The target is N-acetylserotonin O-methyltransferase-like protein isoform X2 from Apocrita, possibly a single domain of it.

Target sequence: MLESTVQVLASGRTILASGSPRRQDIMRHLRINAEVVPSLYDEKLDRSKYKGHGEYVQDIAKYKVHEVYERLKGDLVPPSLIIGGDTMVTMGDVIYGKPRSEVEAFQMLSSLANKQHIVYTGVCLKTPKSELQFYEAAKVKFGDISEKQIREYIKTGIKQEATVFRV

Starting binder sequence: MEEYIVDIEIDENTITVTVYDPDGKELMTIEGNKDTFDPLALYDHLILVMGPDKPVKIRIRYR

Folding the sequences together gives this model.
């Protein structure tokens, strides 16, 4: 199980290479004592060179982790574990990116009601001597989603400057 | 007060999470690989369909 692997590896200086408030919340709930060092990796990886979304988000996560590792490896106490991730939401051929406004966020979430979408998550775990990377594709089917549910969800994202549906 | 229900079914390869409102209406289903499943995807989707701070009953079944 991924959680037990991370717990075993997290015996020393552990870094979360993500600025995502949601990922930080999950680390706290899992009681993983991680120092947050957001990656400076500029996510300009060419999507067209990838056959699938999973492979794309996996490489994004990898490059985020590598950027942080390169900055910290010379520290007096270098990282023993760096954790990174990236997420992409798709439905059919449509990639749901970061909405530019609350109106666009509402339209995007409304379009998911009573439909199936796929959440791709790329993960990279790095130690000084080894690296594990993979992706997950989760299938999500919604029932009805009310206007009130969508607006309440958008309020949670705006308060924290988080993107809708982990883009 | 009535509570939301989160049913979690775990088998050899798969985790399936189904969420019901207090009236028993299915709000969503998420299916992924048991070993690589991203809890972030689950968390944000739960906030959308239930909202925060709702009473929840969690039921877990292994197969």
């Amino acid at each position: 199980m991924l959680e037990s692997t991370v717990q075993v590896l997290a015996s020393g200086r552990t870094i979360l290479a993500s600025g995502s408030p949601r990922r930080q919340d999950i680390m706290r709930h899992l009681r993983i004592n991680a120092e947050v060092v957001p990656s400076l990796y500029d996510e300009k990886l060419d999507r067209s060179k990838y056959k699938g979304h999973g492979e794309y988000v996996q490489d994004i996560a990898k490059y985020k982790v590598h950027e942080v590792y390169e900055r910290l490896k010379g520290d007096l106490v270098p990282p023993s574990l760096i954790i990174g991730g990236d997420t992409m939401v798709t439905m059919g051929d449509v990639i749901y990116g970061k909405p530019r406004s609350e109106v666009e966020a509402f339209q995007m979430l409304s379009s998911l009601a009573n439909k199936q979408h796929i959440v791709y998550t790329g993960v990279c775990l790095k130690t000084p001597k080894s690296e594990l990377q993979f992706y997950e594709a989760a299938k999500v089917k919604f029932g009805d989603i009310s206007e009130k549910q969508i607006r309440e969800y958008i309020k949670t994202g705006i308060k924290q400057e988080a993107t809708v549906f982990r883009v | 007060m009535e509570e939301y229900i989160v049913d979690i079914e775990i088998d050899e390869n798969t985790i399936t999470v189904t969420v019901y409102d207090p009236d028993g209406k299915e709000l969503m289903t998420i299916e992924g690989n048991k070993d690589t499943f991203d809890p972030l995807a689950l968390y944000d989707h739960l906030i959308l369909v239930m909202g925060p701070d709702k009473p929840v009953k969690i039921r877990i079944r292994y197969r």

Every structure and outcome here comes from computer prediction, and none has been measured in an experiment.

Does the replacement L48A give the binder better predicted affinity than the starting design has?

Result: No, far poorer predicted affinity. L48 sits on the binder's first helix and fills a hydrophobic patch formed by the target's F142, I145, I150, Y153 and F165. Alanine reaches only Y153, and the lost nonpolar burial probably explains the drop. The starting sequence remains the working design, the best so far and the one on which the next replacement is made.

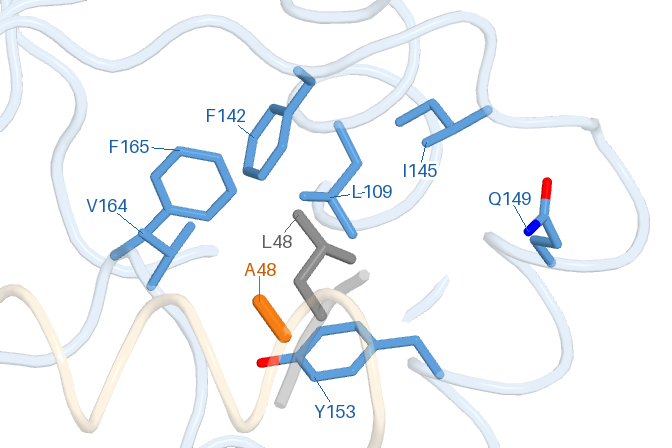
L48A near target F142, I145, Y153 and F165, with the old side chain in gray, the new one in orange and target residues in blue. Here and below, any dashes link polar atoms that lie close in one sampled model; the discussion ignores those that don't recur across predictions.

What is the expected affinity change for the L48W design?

Result: A large decrease. Tryptophan still meets the target's F142 and Y153 and reaches L109, L112 and V164, but it gives up I145, I150 and F165. The binder's neighboring V49 also loses its backbone hydrogen bond to target Q149. Together with the alanine result, this suggests that the patch needs leucine's size and shape as well as its hydrophobicity. L48 stays.

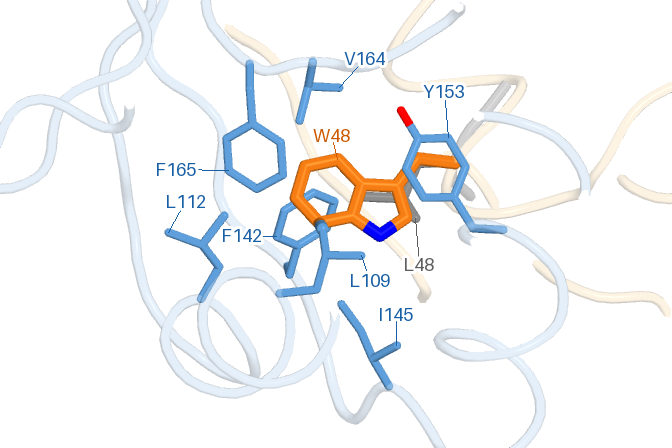
L48W among target L109, L112, F142, Y153 and V164.

What's the predicted effect of I30T together with E31Q on binding?

Result: Strongly negative. Both lie on the binder's third strand, which pairs with a target strand. Q31 keeps the backbone hydrogen bonding to target K139. T30 touches target V140, as isoleucine does, and adds a hydrogen bond to the K139 backbone. Farther off, binder D38, P39 and L40 lose links to target T121, I26 and R22, respectively. A smaller, polar side chain may cover V140 less well, but the replacements cannot be judged separately. Neither is kept.

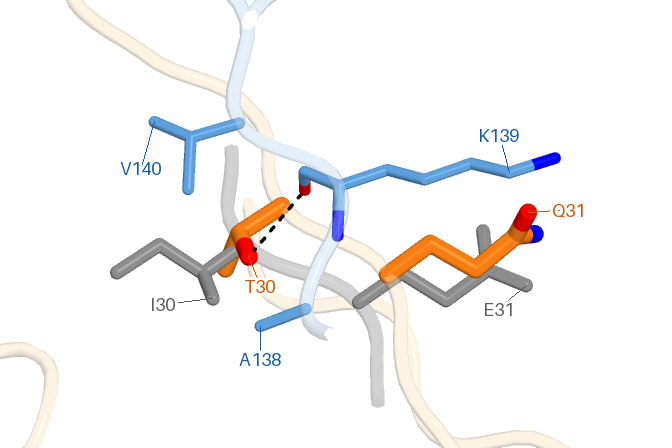
I30T and E31Q beside target A138, K139 and V140.

Could you tell me whether H45F with L48Y improves the predicted affinity?

Result: No, predicted affinity drops sharply. In the working design, H45 on the binder's first helix hydrogen-bonds to target H117 and lies against V140, F142 and F165, next to the patch that L48 fills. The new design cannot be placed reliably on the target, so its contacts are unknown. Phenylalanine cannot make histidine's hydrogen bond, and tyrosine may crowd the patch, but both explanations are tentative. H45 and L48 stay.

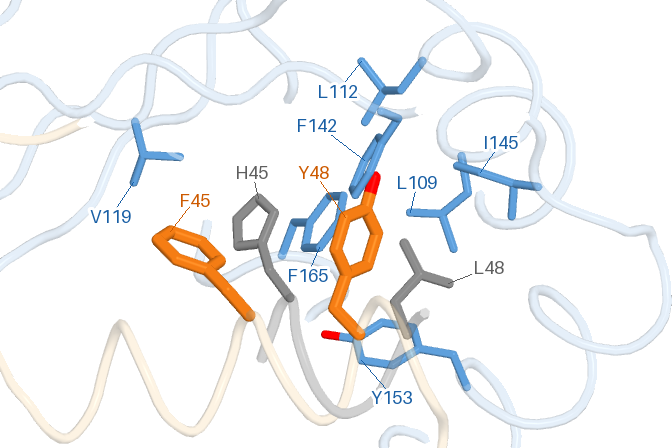
H45F and L48Y, laid onto the earlier design's pose, near target V119, F142, Y153 and F165.

Does D38E with I47L give better predicted affinity than the working design has?

Result: Yes, better predicted affinity. D38, in the loop before the binder's first helix, hydrogen-bonds to target T121, whereas the longer E38 only grazes target I26. On the helix, L47 rests against target Y153 just as isoleucine does. Binder D44 gains a hydrogen bond and close contact with Y153, and binder L42 meets target V119, while binder P39 and L40 lose some contacts with the target's R22 to I26 stretch. The helix may be settling into a better position, though neither replacement can take the credit alone. Both enter the working design.

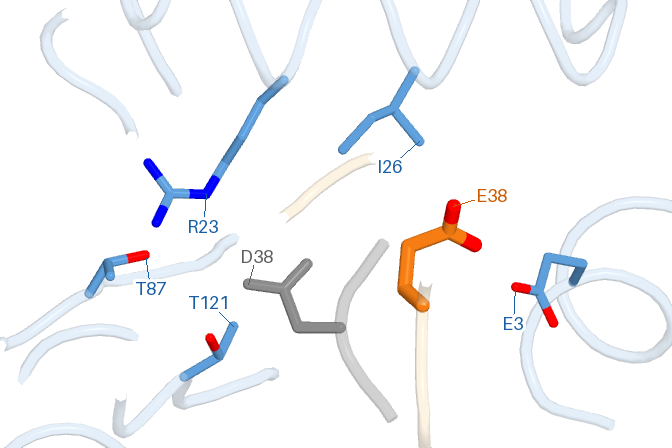
D38E near target R23, I26 and T121.

What affinity change is expected from E12K?

Result: None to speak of. Position 12 lies in a binder loop, and neither glutamate nor lysine makes lasting contact with the target. Reversing a charge away from the interface apparently matters little here. The working design keeps E12.

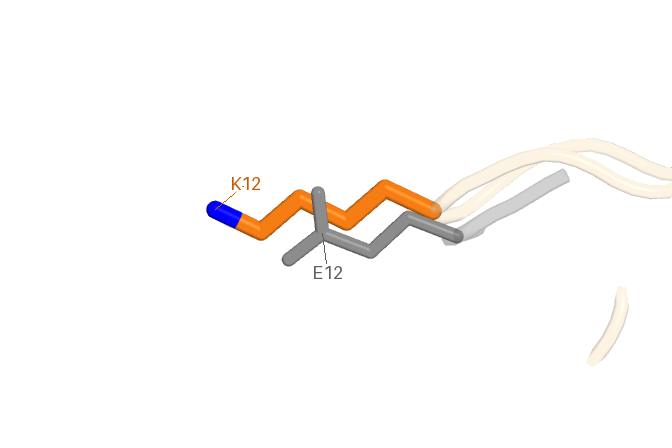
E12K, with no target residue close enough to be drawn.

What's the predicted effect of T36Y on binding?

Result: Neutral. T36, in the loop after the binder's third strand, leans against target F134 and E136 and hydrogen-bonds to E136. Tyrosine touches the same residues without the hydrogen bond. Either that bond is worth little or the ring's larger surface makes up for it. With no clear gain, T36 stays.

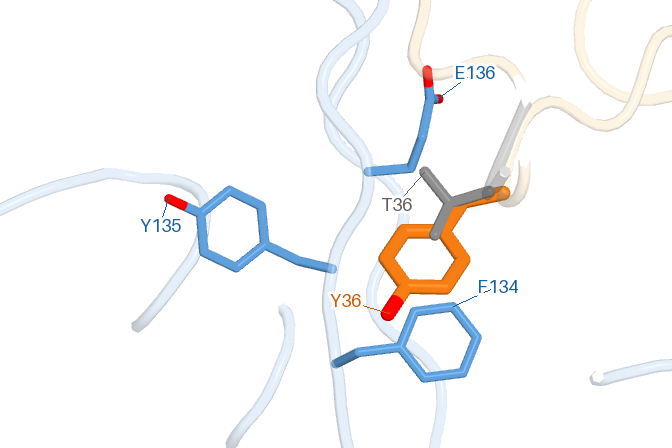
T36Y beside target F134, Y135 and E136.

Would you tell me whether E26K with I30Q improves the predicted affinity?

Result: No, predicted affinity falls steeply. Binder loop position 26 only brushes target G143 with either charge. On the third strand, Q30 keeps the contact with target V140 and adds A138. However, binder M28 leaves V140, L42 leaves target V119, and H45 loses its hydrogen bond to target H117. New contacts from binder E38 and L40 evidently do not compensate. As with threonine, a polar side chain at 30 may suit this nonpolar spot poorly, although E26K could contribute. Both are dropped.

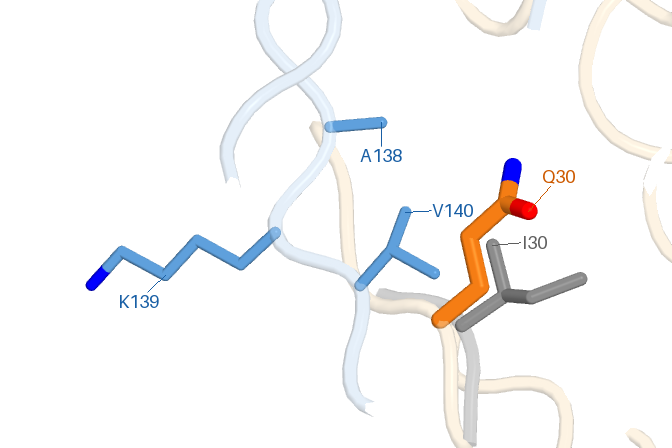
I30Q beside target A138, K139 and V140.

Does A41L give this binder better predicted affinity than the working design has?

Result: Yes, predicted affinity is better. In the working design, A41 near the start of the binder's first helix scarcely reaches target I26. Leucine fits against both I26 and T121, and binder E38 also gains firmer contact with I26. The larger nonpolar side chain probably fills space that alanine leaves empty. L41 joins E38 and L47 in the working design.

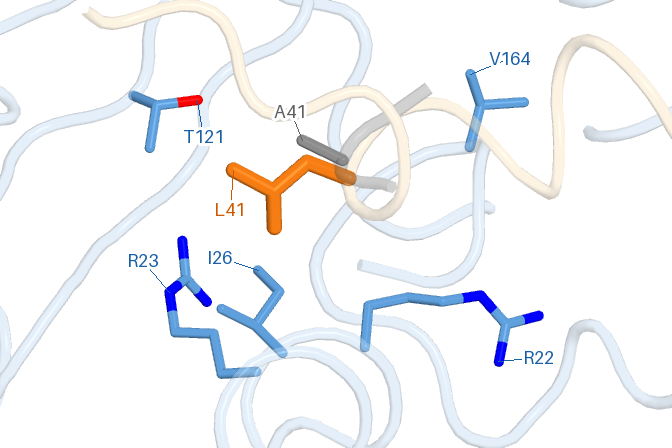
A41L near target R22, R23, I26 and T121.

What is the expected affinity change for the I58P design?

Result: A large decrease. Position 58 is on the binder's fourth strand and has no consistent target contact before or after. Yet binder L41 moves from target I26 and T121 to V119, and L42 loses V119. Proline lacks a backbone amide hydrogen and fits poorly within sheets, so it may distort the fold that supports the binding helix. I58 stays.

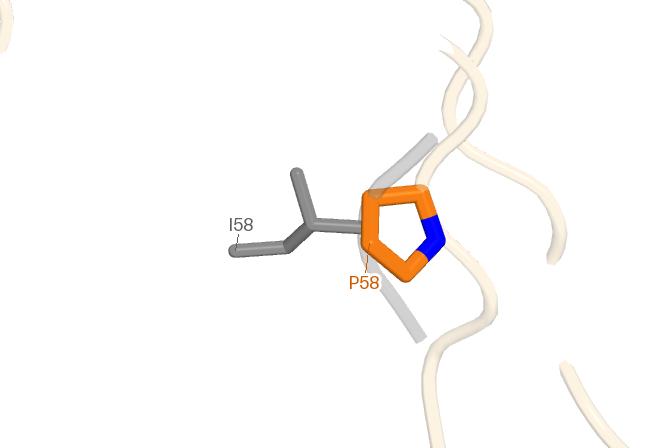
I58P, with no target residue near enough to be drawn.

What's the predicted effect on binding of P39W combined with L40D?

Result: Negative. Both sit at the start of the binder's first helix, where neither P39 nor W39 holds a contact with the target. L40 lies along target D25, I26 and H29, and aspartate retains only I26. Binder E38 trades I26 for target T121 and E136, and binder M28 loses target V140. Swapping a nonpolar side chain for an acid near D25 is a plausible cause, though this pair does not isolate it. Neither is kept.

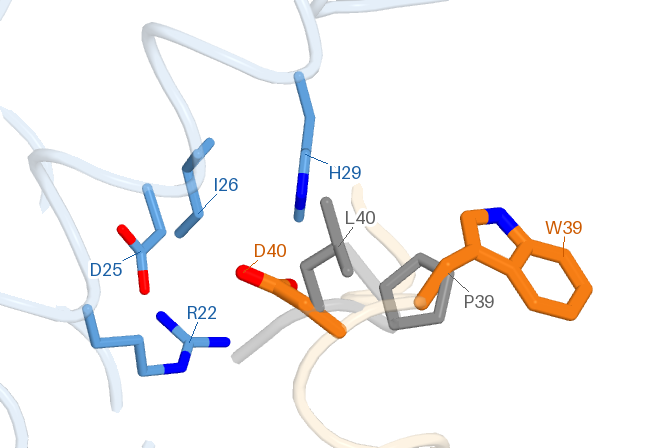
P39W and L40D near target R22, D25, I26 and H29.

Could you say whether I30M with L40D improves the predicted affinity?

Result: No, predicted affinity drops. M30 preserves the third strand's contact with target V140, although the binder's M28 loses its own. D40 only skims target R22, I26 and H29, in place of leucine's close fit. Binder E38 leaves target I26 and gains a salt bridge to R22 and a hydrogen bond to T121, but these polar links apparently fail to repay the lost nonpolar contact. The working design is unchanged.

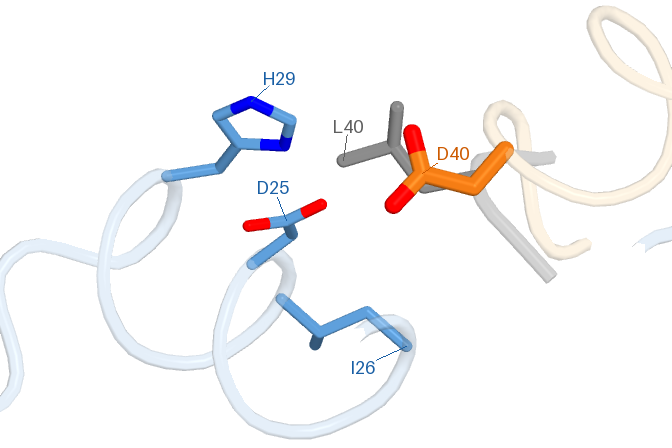
L40D near target D25, I26 and H29.

Does G32S with L40D give better predicted affinity than the working design has?

Result: No, much poorer predicted affinity. G32, on the binder's third strand, lightly touches target E136 and A137, while serine sits against A138. D40 again has only slight contact, here with target R22 and I26. Binder T36 loses target F134, and E38 loses target I26. The serine's new contact does not rescue the design, and its own effect is unclear. Both are dropped.

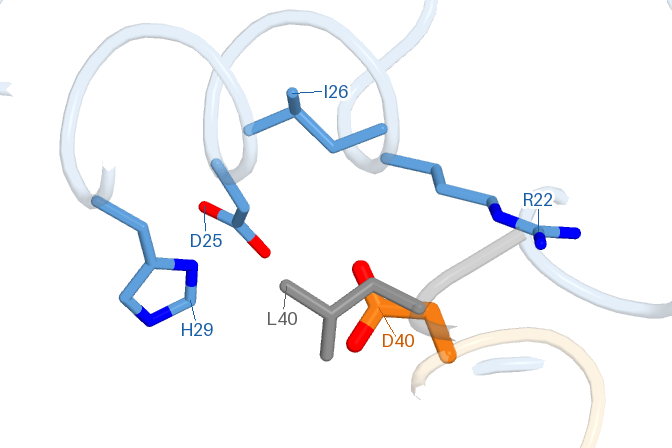
L40D beside target R22, D25, I26 and H29.

What affinity change is expected from L40D alone?

Result: A large decrease. Binder D40 turns to target R22 and gives up leucine's contacts with D25, I26 and H29. Binder T36 and E38 again lose target F134 and I26, respectively. This replacement is therefore enough by itself to produce a loss as serious as those of the pairs containing it. The short, charged side chain probably covers I26 poorly and may be repelled by D25. L40 stays.

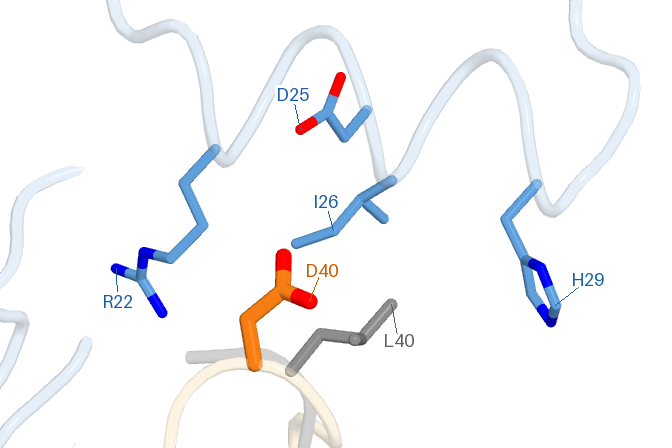
L40D with target R22, D25, I26 and H29 around it.

What's the predicted effect of I30M together with V56Y on binding?

Result: Negative. Methionine at binder position 30 still touches target V140, and position 56, on the binder's fourth strand, stays off the interface as valine or tyrosine. Binder M28 loses V140 and L40 loses target H29, while E38 gains polar links to target R22 and T121. Flexible methionine might brace the strand less well than branched isoleucine, or tyrosine might disturb the fold, but the contacts do not settle the cause. Neither is carried forward.

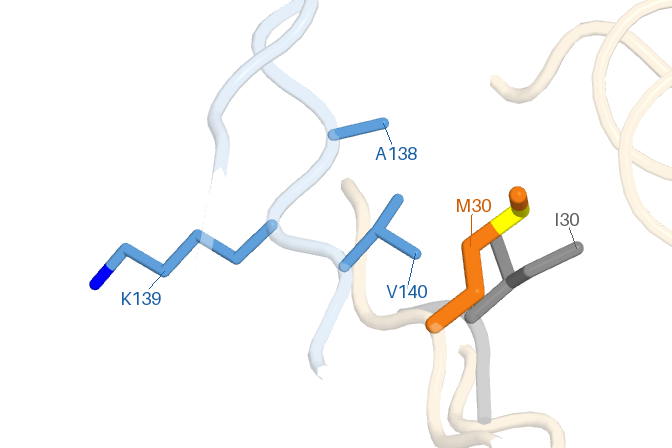
I30M next to target A138, K139 and V140.

Would you tell me whether D35Y with Y43R improves the predicted affinity?

Result: No, predicted affinity declines. Binder loop residue D35 grazes target M1 and L2, and tyrosine there finds no stable partner. On the first helix, Y43 lies against target R22, whereas R43 only brushes D25. Binder L41 also slips off target I26 and T121. An aromatic ring may suit R22 better than another positive charge does, though D35Y could share responsibility. Both are dropped.

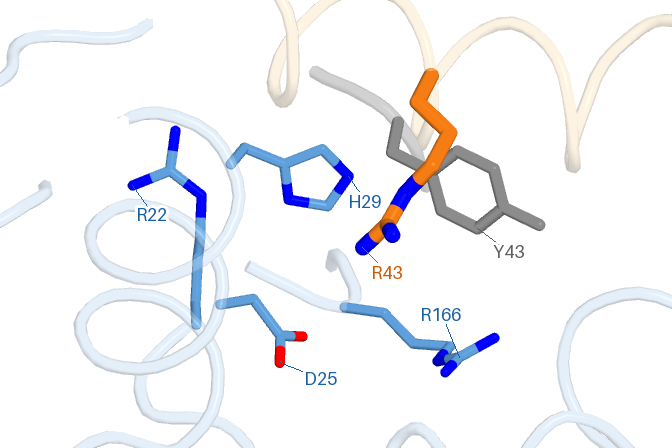
Y43R near target R22, D25, H29 and R166.

Does L40D with L47I give better predicted affinity than the working design has?

Result: No, far poorer predicted affinity. Binder D40 makes only glancing contact with target R22 and I26. Along the same helix, L47 touches target Y153 and T156, while the restored isoleucine reaches only Y153. Binder N33 and T36 lose their hydrogen bonds to target E136, and T36 also leaves F134. Since L40D alone causes a large predicted loss, this design says little about L47I. Neither is kept.

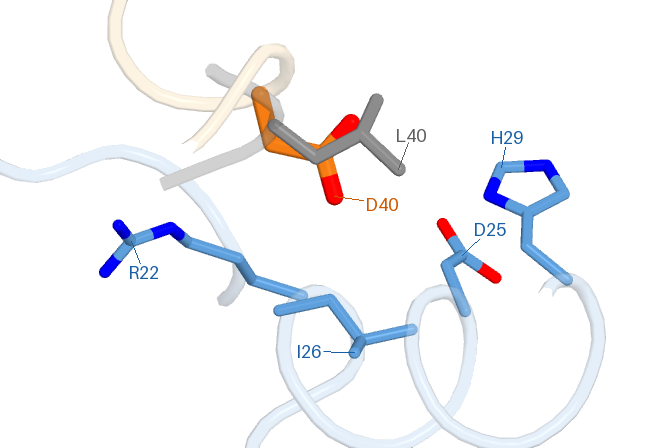
L40D near target R22, D25, I26 and H29.

The best design overall carries D38E, A41L and I47L. It is predicted to bind far better than the starting binder, and its interface is modelled with confidence.

Final binder sequence: MEEYIVDIEIDENTITVTVYDPDGKELMTIEGNKDTFEPLLLYDHLLLVMGPDKPVKIRIRYR

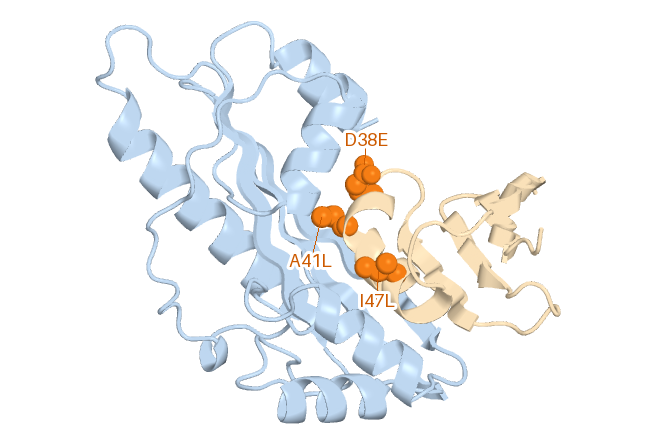
The whole final complex, with the target in pale blue, the binder in pale orange and the side chains that differ from the start as orange spheres.

For this target, the predictions favor a paired strand beside a largely hydrophobic helix face. Binder L27, T29 and E31 form backbone hydrogen bonds with target G143, K141 and K139, while nonpolar M28 and I30 cover V140 and F142. Every design that replaces I30 fares worse, though each carries another replacement too.

On the helix, the predictions most clearly favor leucine at binder position 48 for the patch around target F142, I145 and Y153, at 40 along target I26 and H29, and at 41 against I26 and T121. E38 and L47 are favored as a pair. The model also retains polar links from binder H45 to target H117, D44 to target R22, R166 and Y153, and K25 to target D144, along with binder Y43 against R22, although none is tested alone.

The predictions argue against a much smaller or bulkier side chain at binder position 48, aspartate at 40 and proline in the supporting strand at 58, while lysine at 12 and tyrosine at 36 are tolerated. Overall, they favor well-fitted nonpolar contacts, whose loss an extra hydrogen bond or salt bridge does not make up for in these designs.